User: I have a nanobody designed against a PrsW family intramembrane metalloprotease from Candidatus Woesebacteria, possibly just one domain of it.

Target: MESYISKDLLIQEIFHGIFAIPFAYLLWKKTKSSKSALSVIALSYAIDLDHLVDYFAYYGVTFNLSEFLSGIYFELTRRAYVPFHAWEWVIALAFLSYKKGRKSVFTLILFALLPHLIYDSITVGSIVFYSIIYRASSGFTNLN

Starting nanobody: EVQLVESGGGLVQAGGSLRLSCVASGITHGLNHMAWYRQPPGNERDWVATILDDRLYYADSVKGRFTVSRDNAKNTLYLQMNSLEPEDTATYYCWDRDNYIWGQGTLVTVSS

Backbone model:
Amino acid sequence: MESYISKDLLIQEIFHGIFAIPFAYLLWKKTKSSKSALSVIALSYAIDLDHLVDYFAYYGVTFNLSEFLSGIYFELTRRAYVPFHAWEWVIALAFLSYKKGRKSVFTLILFALLPHLIYDSITVGSIVFYSIIYRASSGFTNLN
Amino acid sequence: EVQLVESGGGLVQAGGSLRLSCVASGITHGLNHMAWYRQPPGNERDWVATILDDRLYYADSVKGRFTVSRDNAKNTLYLQMNSLEPEDTATYYCWDRDNYIWGQGTLVTVSS
Repeated sequence: MESYISKDLLIQEIFHGIFAIPFAYLLWKKTKSSKSALSVIALSYAIDLDHLVDYFAYYGVTFNLSEFLSGIYFELTRRAYVPFHAWEWVIALAFLSYKKGRKSVFTLILFALLPHLIYDSITVGSIVFYSIIYRASSGFTNLN
Repeated sequence: EVQLVESGGGLVQAGGSLRLSCVASGITHGLNHMAWYRQPPGNERDWVATILDDRLYYADSVKGRFTVSRDNAKNTLYLQMNSLEPEDTATYYCWDRDNYIWGQGTLVTVSS
């Protein structure tokens, strides 16, 4: 019968965690904080919560976990809003991390977001797709 | 190595029918998460239909006319296209959603 968990989403999240490991290790070396390193791993998974924007754009206010995890709304809408998936945030976070220091929350988010976007760019074969300015210029049309 | 090969395209008159096949090789997880896309001449690829296990999803433009099915014994995904219109003219691709693998496509031309 119908699978609860989409293999696409599960496999993608596993690799997001793997790609975050070198960054978590580097942060641990610089701060000596295991809590910070684990936060980077956890945040790497949380970045994909922005799929809720794409989910609700199609399904409205109703929620079905199986449909959310399937990712089918990207096909149904032909759009990819994914507001956290943007190199522009990496640039802003790099600046804030420099100003606020390596123990700041901005450094944690940067260390989670950068490897996440690297993996996603490799997976879809496009770096420029994760520019939110570029996506906005196309009306947020999904890759095809 | 996963490979997808589409076939069954050709020239058909409006109102006609055609069945496309997508034969998969090197797949170890079955044809559980597959999709059909099409690329009209001079345009970008557009989503047609998706199968997720037992769930079927269709683009509004093809609902009621196109049907996706699969034959596990032959490792083949099918797209049955009925009541074809000139706007259905495109190169049709199958896509493995789990491995991000595309086939090379099969051309369907619908004449008026």

How does the design sit?

Expert: All structures and binding outcomes here are computer predictions, not measurements. Numbering is sequential along each chain, rather than by an antibody scheme.

The binder's framework Trp47 rests against target Glu75 and Leu76, with Asp46 pairing with target Arg78 and Arg45 holding target Asn144. CDR2 covers target Ile72 and reaches Glu67. In CDR3, Arg97 forms a salt bridge with target Glu75, and Tyr100 meets target Thr123. This design is the first reference, which changes whenever a trial improves on it.

User: Should p.Leu52Val + p.Arg55Tyr + p.Arg97His be considered a predicted gain-of-binding variant?

Expert: No, it is predicted to lose a great deal of binding, and has no reliable pose. In the reference, CDR2's Leu52 touches target Ile72, while Arg55 and CDR3's Arg97 pair with target Glu67 and Glu75. Removing positive charges from this acidic surface may be costly, though no mutation is isolated.

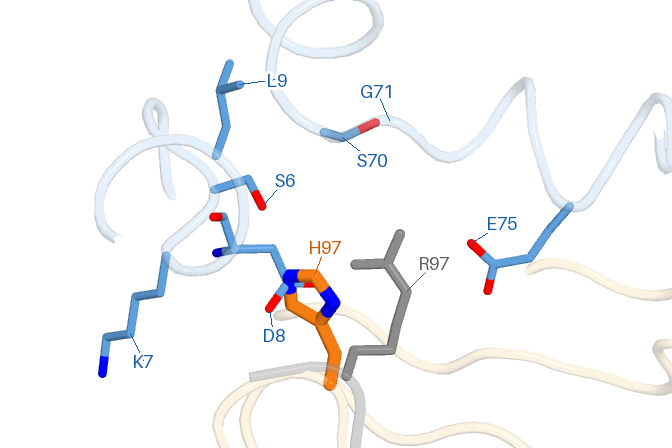
p.Arg97His near target Ser70 and Glu75, with the variant laid onto the earlier pose; close-ups show old side chains gray, new ones orange and target residues blue. In every panel, a dashed line is a polar contact in that particular model; the description keeps to bonds found in a majority of the models.

User: Which direction does predicted binding move with p.Asp53Arg?

Expert: Downward. In CDR2, Asp53 only grazes target Ser3, whereas arginine lies against it. That added contact does not explain the decline.

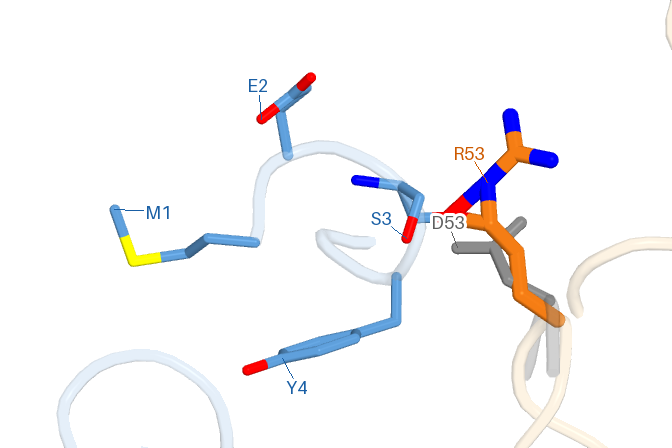
p.Asp53Arg beside target Glu2, Ser3 and Tyr4.

User: Is p.His29Gly + p.Leu52Tyr + p.Asp98Asn something I'd regret ordering, binding-wise?

Expert: Probably; predicted binding gets much worse, with no dependable pose. In the reference, CDR1's His29 skims target Lys7, Leu52 touches target Ile72, and CDR3's Asp98 sits near the like-charged target Asp8. Neutralizing that pair looks sensible, but its effect cannot be separated from the others.

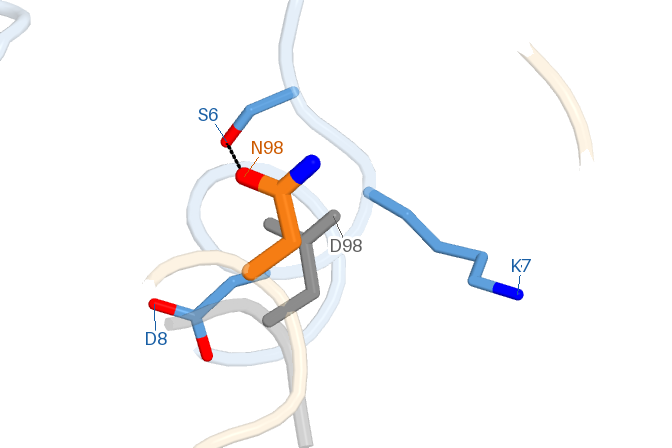
p.Asp98Asn beside target Ser6, Lys7 and Asp8.

User: Does p.His33Asn + p.Asp53Thr + p.Ala59Asp count as a gain-of-binding variant?

Expert: Yes, it is predicted to gain binding and becomes the reference. CDR1 position 33 trades contact with target Lys7 for a hydrogen bond to Ser6. In CDR2, Thr53 has no lasting contact, while Asp59 forms a salt bridge with target Arg78, which alanine only brushed. Binder Trp47 also settles against that arginine. Charge pairing plausibly helps, but the credit is shared.

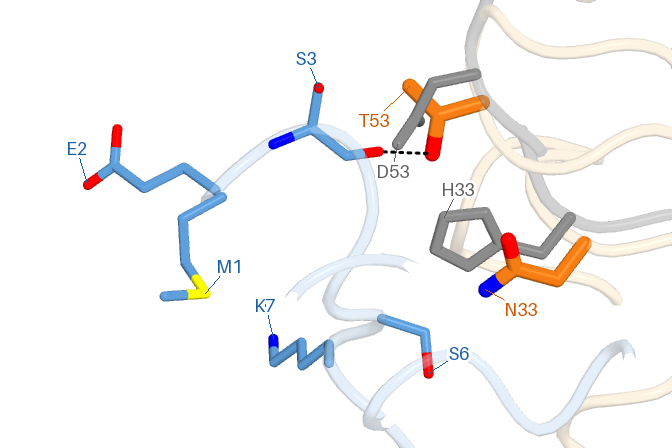
p.His33Asn + p.Asp53Thr near target Ser3, Ser6 and Lys7.

User: Which way does binding go with p.Asp54Gly + p.Tyr57Phe + p.Tyr100Phe?

Expert: Downward, in the prediction. CDR2 position 54 stays clear of the target. Lacking the hydroxyl, nearby Phe57 keeps target Ile72 but loses the hydrogen bond to Glu67. Phe100 keeps target Thr123 but lets go of Val124. Which change matters is unresolved.

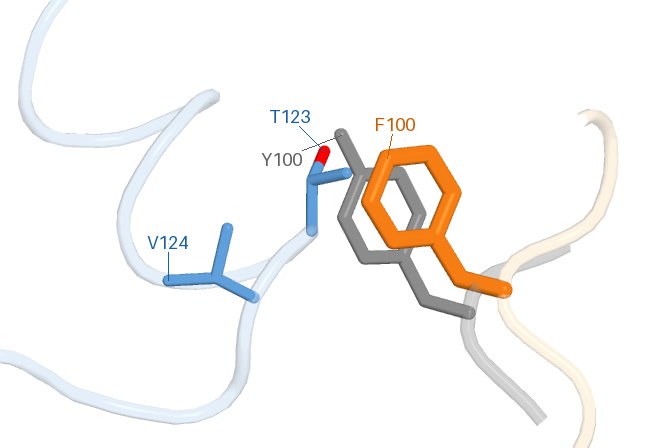
p.Tyr100Phe beside target Thr123 and Val124.

User: Would I regret ordering p.Thr53Lys + p.Tyr57Phe + p.Tyr100Pro?

Expert: Probably; computed binding falls steeply. Lys53 gains a salt bridge with target Glu2, and Phe57 exchanges its bond to target Glu67 for contact with Leu76. Pro100 leaves target Thr123 and Val124 for Asp8. Losing the aromatic ring there may outweigh the new contacts.

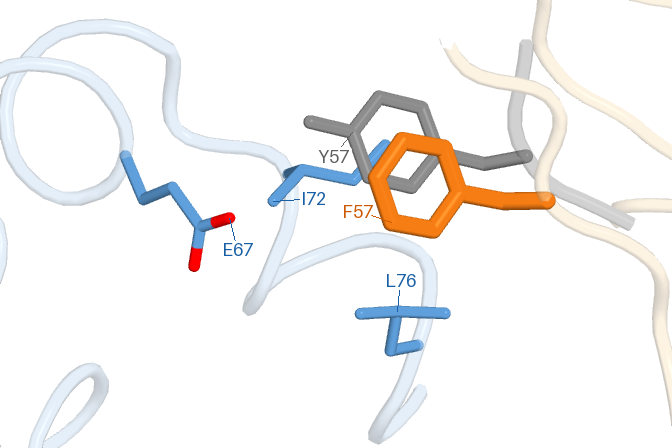
p.Tyr57Phe among target Glu67, Ile72 and Leu76.

User: Should p.Tyr57Trp be considered a gain-of-binding variant?

Expert: Yes, it gains predicted binding and is carried into the reference. Tryptophan stays against target Ile72 and gives up the hydrogen bond to Glu67, so that bond appears dispensable. Binder His29 gains a hydrogen bond to target Asp8, and Leu52 moves from target Ile72 to Ser70. The larger ring may cover the hydrophobic isoleucine better than tyrosine or phenylalanine can.

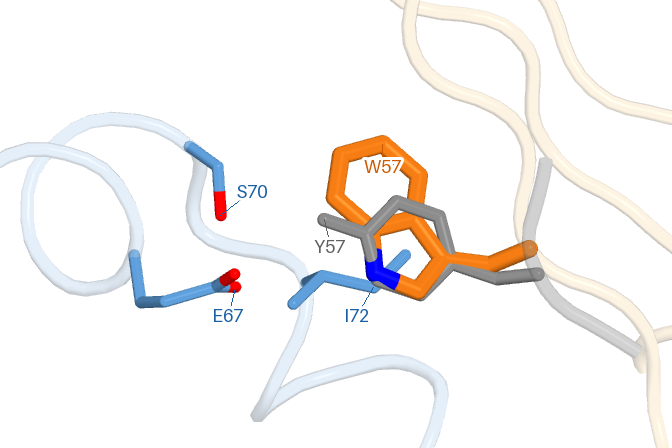
p.Tyr57Trp beside target Glu67, Ser70 and Ile72.

User: Which direction does binding move with p.His29Gly + p.Asp98Asn + p.Asn99His?

Expert: Nowhere; it is predicted to stay about flat, so the reference stands. Gly29 drops the contacts with target Lys7 and Asp8. In CDR3, His99 loses asparagine's hydrogen bonds to target Asp8 and Gln12, while Asn98 replaces charge repulsion with a hydrogen bond to Asp8. Losses and gains may cancel.

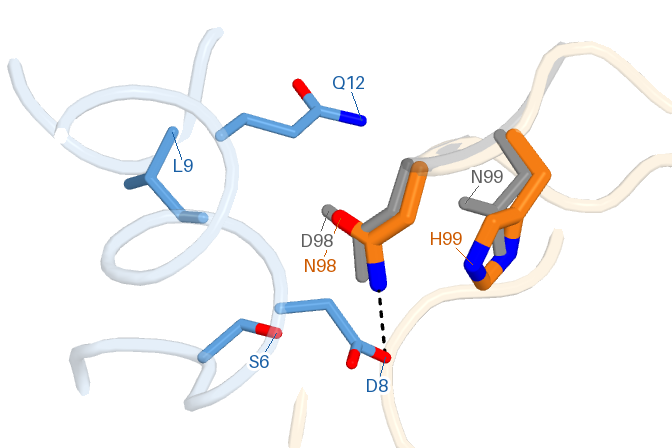
p.Asp98Asn + p.Asn99His near target Asp8, Leu9 and Gln12.

User: Is p.Thr53Ile + p.Asp59Tyr + p.Arg97Phe an order I'd regret?

Expert: Probably; predicted binding is far worse, and no trustworthy pose emerges. In the reference, Thr53 now bonds to the backbone of target Ser3, Asp59 pairs with target Arg78, and Arg97 holds target Glu75 and the Ser70 backbone. The bulky, uncharged replacements cannot form those salt bridges, a likely part of the problem.

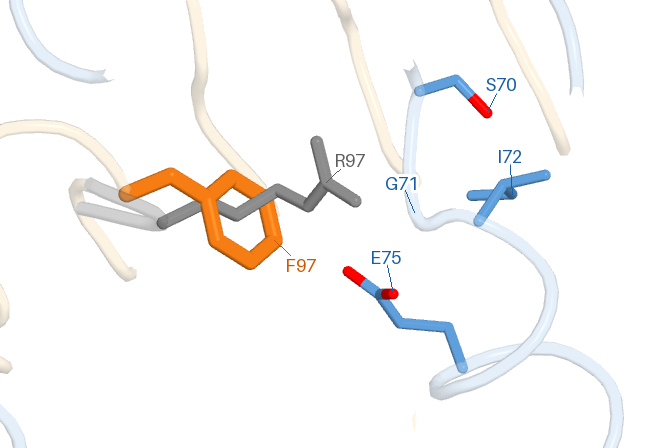
p.Arg97Phe near target Ser70, Ile72 and Glu75, with the variant laid onto the earlier pose.

User: Is p.His29Tyr + p.Asp59Arg + p.Tyr100His a gain-of-binding variant?

Expert: No, the prediction is a large loss. Arg59 puts a positive charge beside target Arg78 in place of a salt bridge, and binder Trp47 loses its hold there too. Tyr29 releases target Lys7 and Asp8, and His100 leaves target Thr123, Val124 and Leu143. Repulsion is a plausible contributor among several.

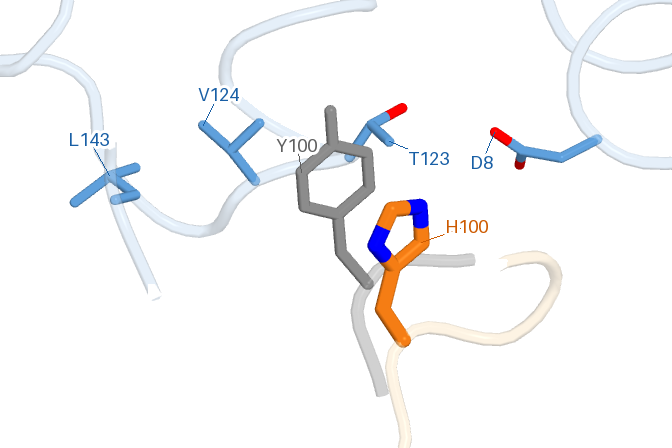
p.Tyr100His with target Asp8, Thr123, Val124 and Leu143.

User: Where does binding go with p.Leu52Tyr alone?

Expert: Downward, as modelled. Tyrosine touches target Tyr4 and Ser70 just as leucine does, but binder His29 loses target Lys7 and Asp8, and Arg45 loses a hydrogen bond to target Asn144. In this setting, the larger CDR2 side chain may nudge the binder out of position.

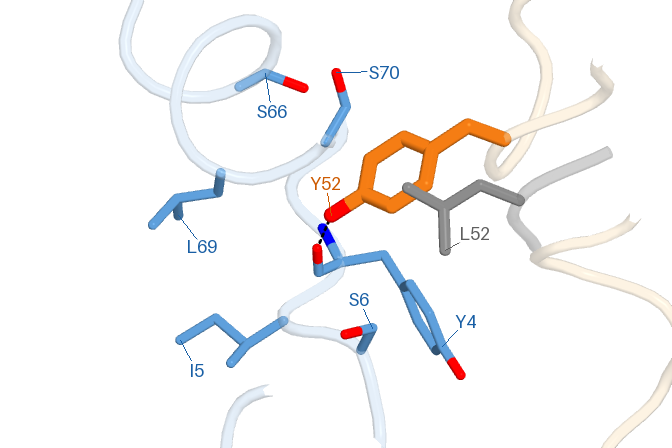
p.Leu52Tyr among target Tyr4, Ser6 and Ser70.

User: Would I regret p.Arg55Lys + p.Arg97Lys + p.Asp98Glu, binding-wise?

Expert: Probably; predicted binding drops sharply even though every charge is preserved. Lys55 loses the salt bridge with target Glu67. Lys97 keeps target Glu75 but loses the Ser70 backbone bond. Glu98 still touches target Asp8 but gives up Ser6, Leu9 and Gln12. Side-chain length and hydrogen-bond geometry seem to matter alongside charge.

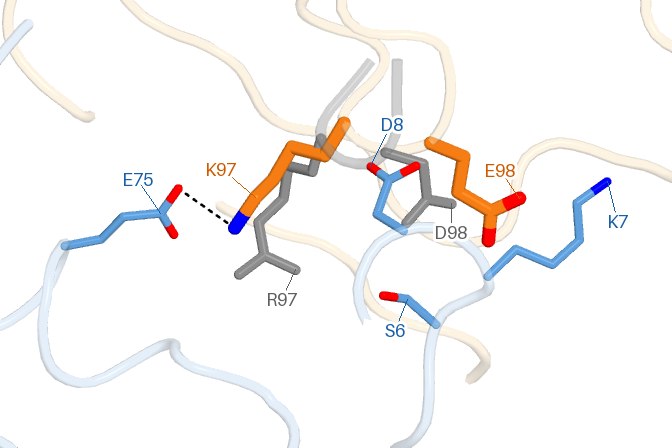
p.Asp98Glu + p.Arg97Lys near target Asp8 and Glu75, with the old binder laid onto the new pose.

User: Should p.Tyr100Ile be considered a gain-of-binding variant?

Expert: No, it loses heavily in predicted binding. Tyrosine spans target Thr123, Val124 and Leu143, whereas isoleucine ends up against Asp8. Binder His29 and Arg45 also lose hydrogen bonds. This single mutation suggests that hydrophobicity alone is insufficient here, and that tyrosine's reach and shape matter.

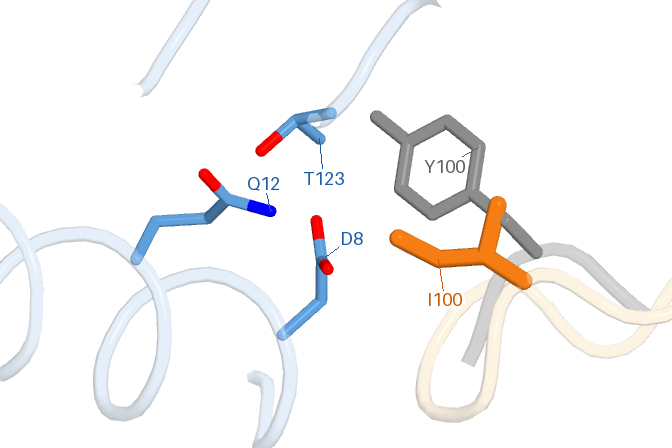
p.Tyr100Ile with target Asp8, Gln12 and Thr123, with the old binder laid onto the new pose.

User: Which direction does binding move with p.Leu52Tyr + p.Trp95Lys + p.Asp98Thr?

Expert: Upward in the prediction, making this the new reference. Tyr52 now bonds to the backbone of target Ser6 and lies against Leu9 and Ser70. In CDR3, Thr98 keeps contact with target Asp8 and Gln12 without the like charge. Trp95 only skimmed target Glu75, and lysine makes no stable contact. Since Tyr52 alone is unfavorable, one or both partner mutations apparently make the difference, perhaps by easing repulsion.

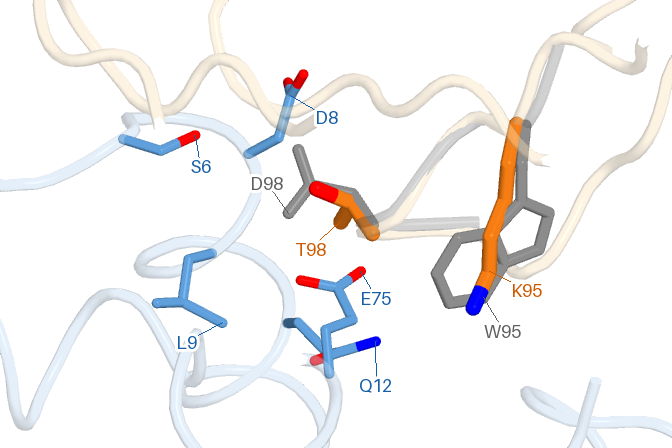
p.Asp98Thr + p.Trp95Lys with target Asp8, Gln12 and Glu75.

User: Is p.Asn32Gly + p.Thr53Arg + p.Tyr100His something I'd regret ordering?

Expert: Probably; predicted binding gets worse. CDR1's Gly32 loses a faint contact with target Ser6, and Arg53 gives up threonine's bond to the target Ser3 backbone. Binder Tyr52 and His29 lose hydrogen bonds too. His100 retains target Thr123 and Val124 this time, so the trouble may lie around the target's N-terminal stretch.

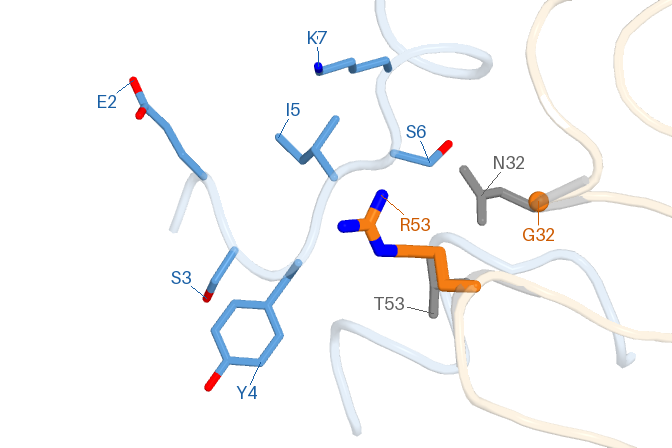
p.Thr53Arg + p.Asn32Gly along target Ser3, Ile5 and Ser6.

User: Does p.Ala35Val qualify as a gain-of-binding variant?

Expert: No, it is predicted to lose substantially. Either side chain at this CDR1 position only grazes target Glu75, yet binder Arg45, Trp47 and Thr53 lose hydrogen bonds to target Asn144, Arg78 and Ser3. Direct contacts do not explain this; the branched valine may crowd its neighbors.

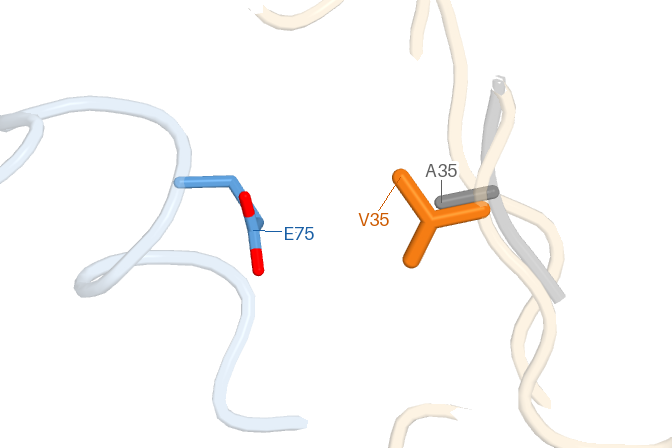
p.Ala35Val beside target Glu75.

User: Which way does binding move with p.Asn33Ser + p.Asp54Tyr + p.Asp59Gly?

Expert: Far downward, in the prediction, and the pose shifts. Gly59 forfeits the salt bridge with target Arg78. Position 33 swaps a light touch on target Ser6 for one on Asp8, and position 54 still has no partner. The missing bridge is the clearest direct loss, though it is not isolated.

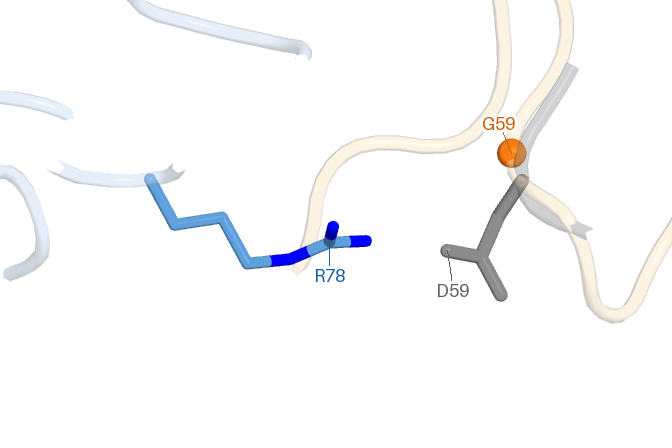
p.Asp59Gly beside target Arg78.

User: Which design comes out best overall?

Expert: The one carrying p.His33Asn + p.Leu52Tyr + p.Asp53Thr + p.Tyr57Trp + p.Ala59Asp + p.Trp95Lys + p.Asp98Thr. It is predicted to bind far better than the start, with a confidently modelled interface.

Final nanobody: EVQLVESGGGLVQAGGSLRLSCVASGITHGLNNMAWYRQPPGNERDWVATIYTDRLWYDDSVKGRFTVSRDNAKNTLYLQMNSLEPEDTATYYCKDRTNYIWGQGTLVTVSS

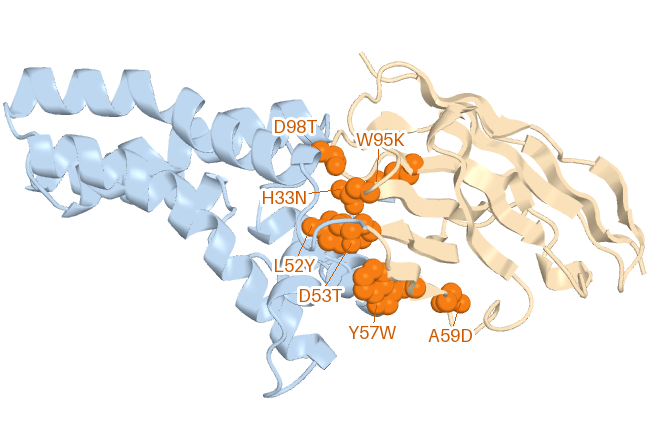
The whole final complex, with the target pale blue, the binder pale orange and side chains that differ from the start as orange spheres.

User: What does this target want from a binder?

Expert: The predictions favor acidic binder residues, Asp46 and Asp59, around target Arg78, and binder Arg97 bridging target Glu75 and the Ser70 backbone. Binder Trp47 and Arg45 hold the framework against target Leu76 and Asn144, although neither is varied here.

They also favor large aromatics on the hydrophobic patches: binder Trp57 over target Ile72, and Tyr100 against target Thr123 and Val124. Single mutations support both choices.

Along the target's N-terminal stretch, polar, uncharged groups fare well, with binder Thr53 at target Ser3 and Thr98 beside target Asp8. Binder Tyr52 is favored only in the company of Lys95 and Thr98.

The predictions argue against arginine at binder position 53, valine in place of the small Ala35, and isoleucine at 100. Replacing Arg97 or Asp59 also looks risky, though that evidence comes entirely from combined mutations.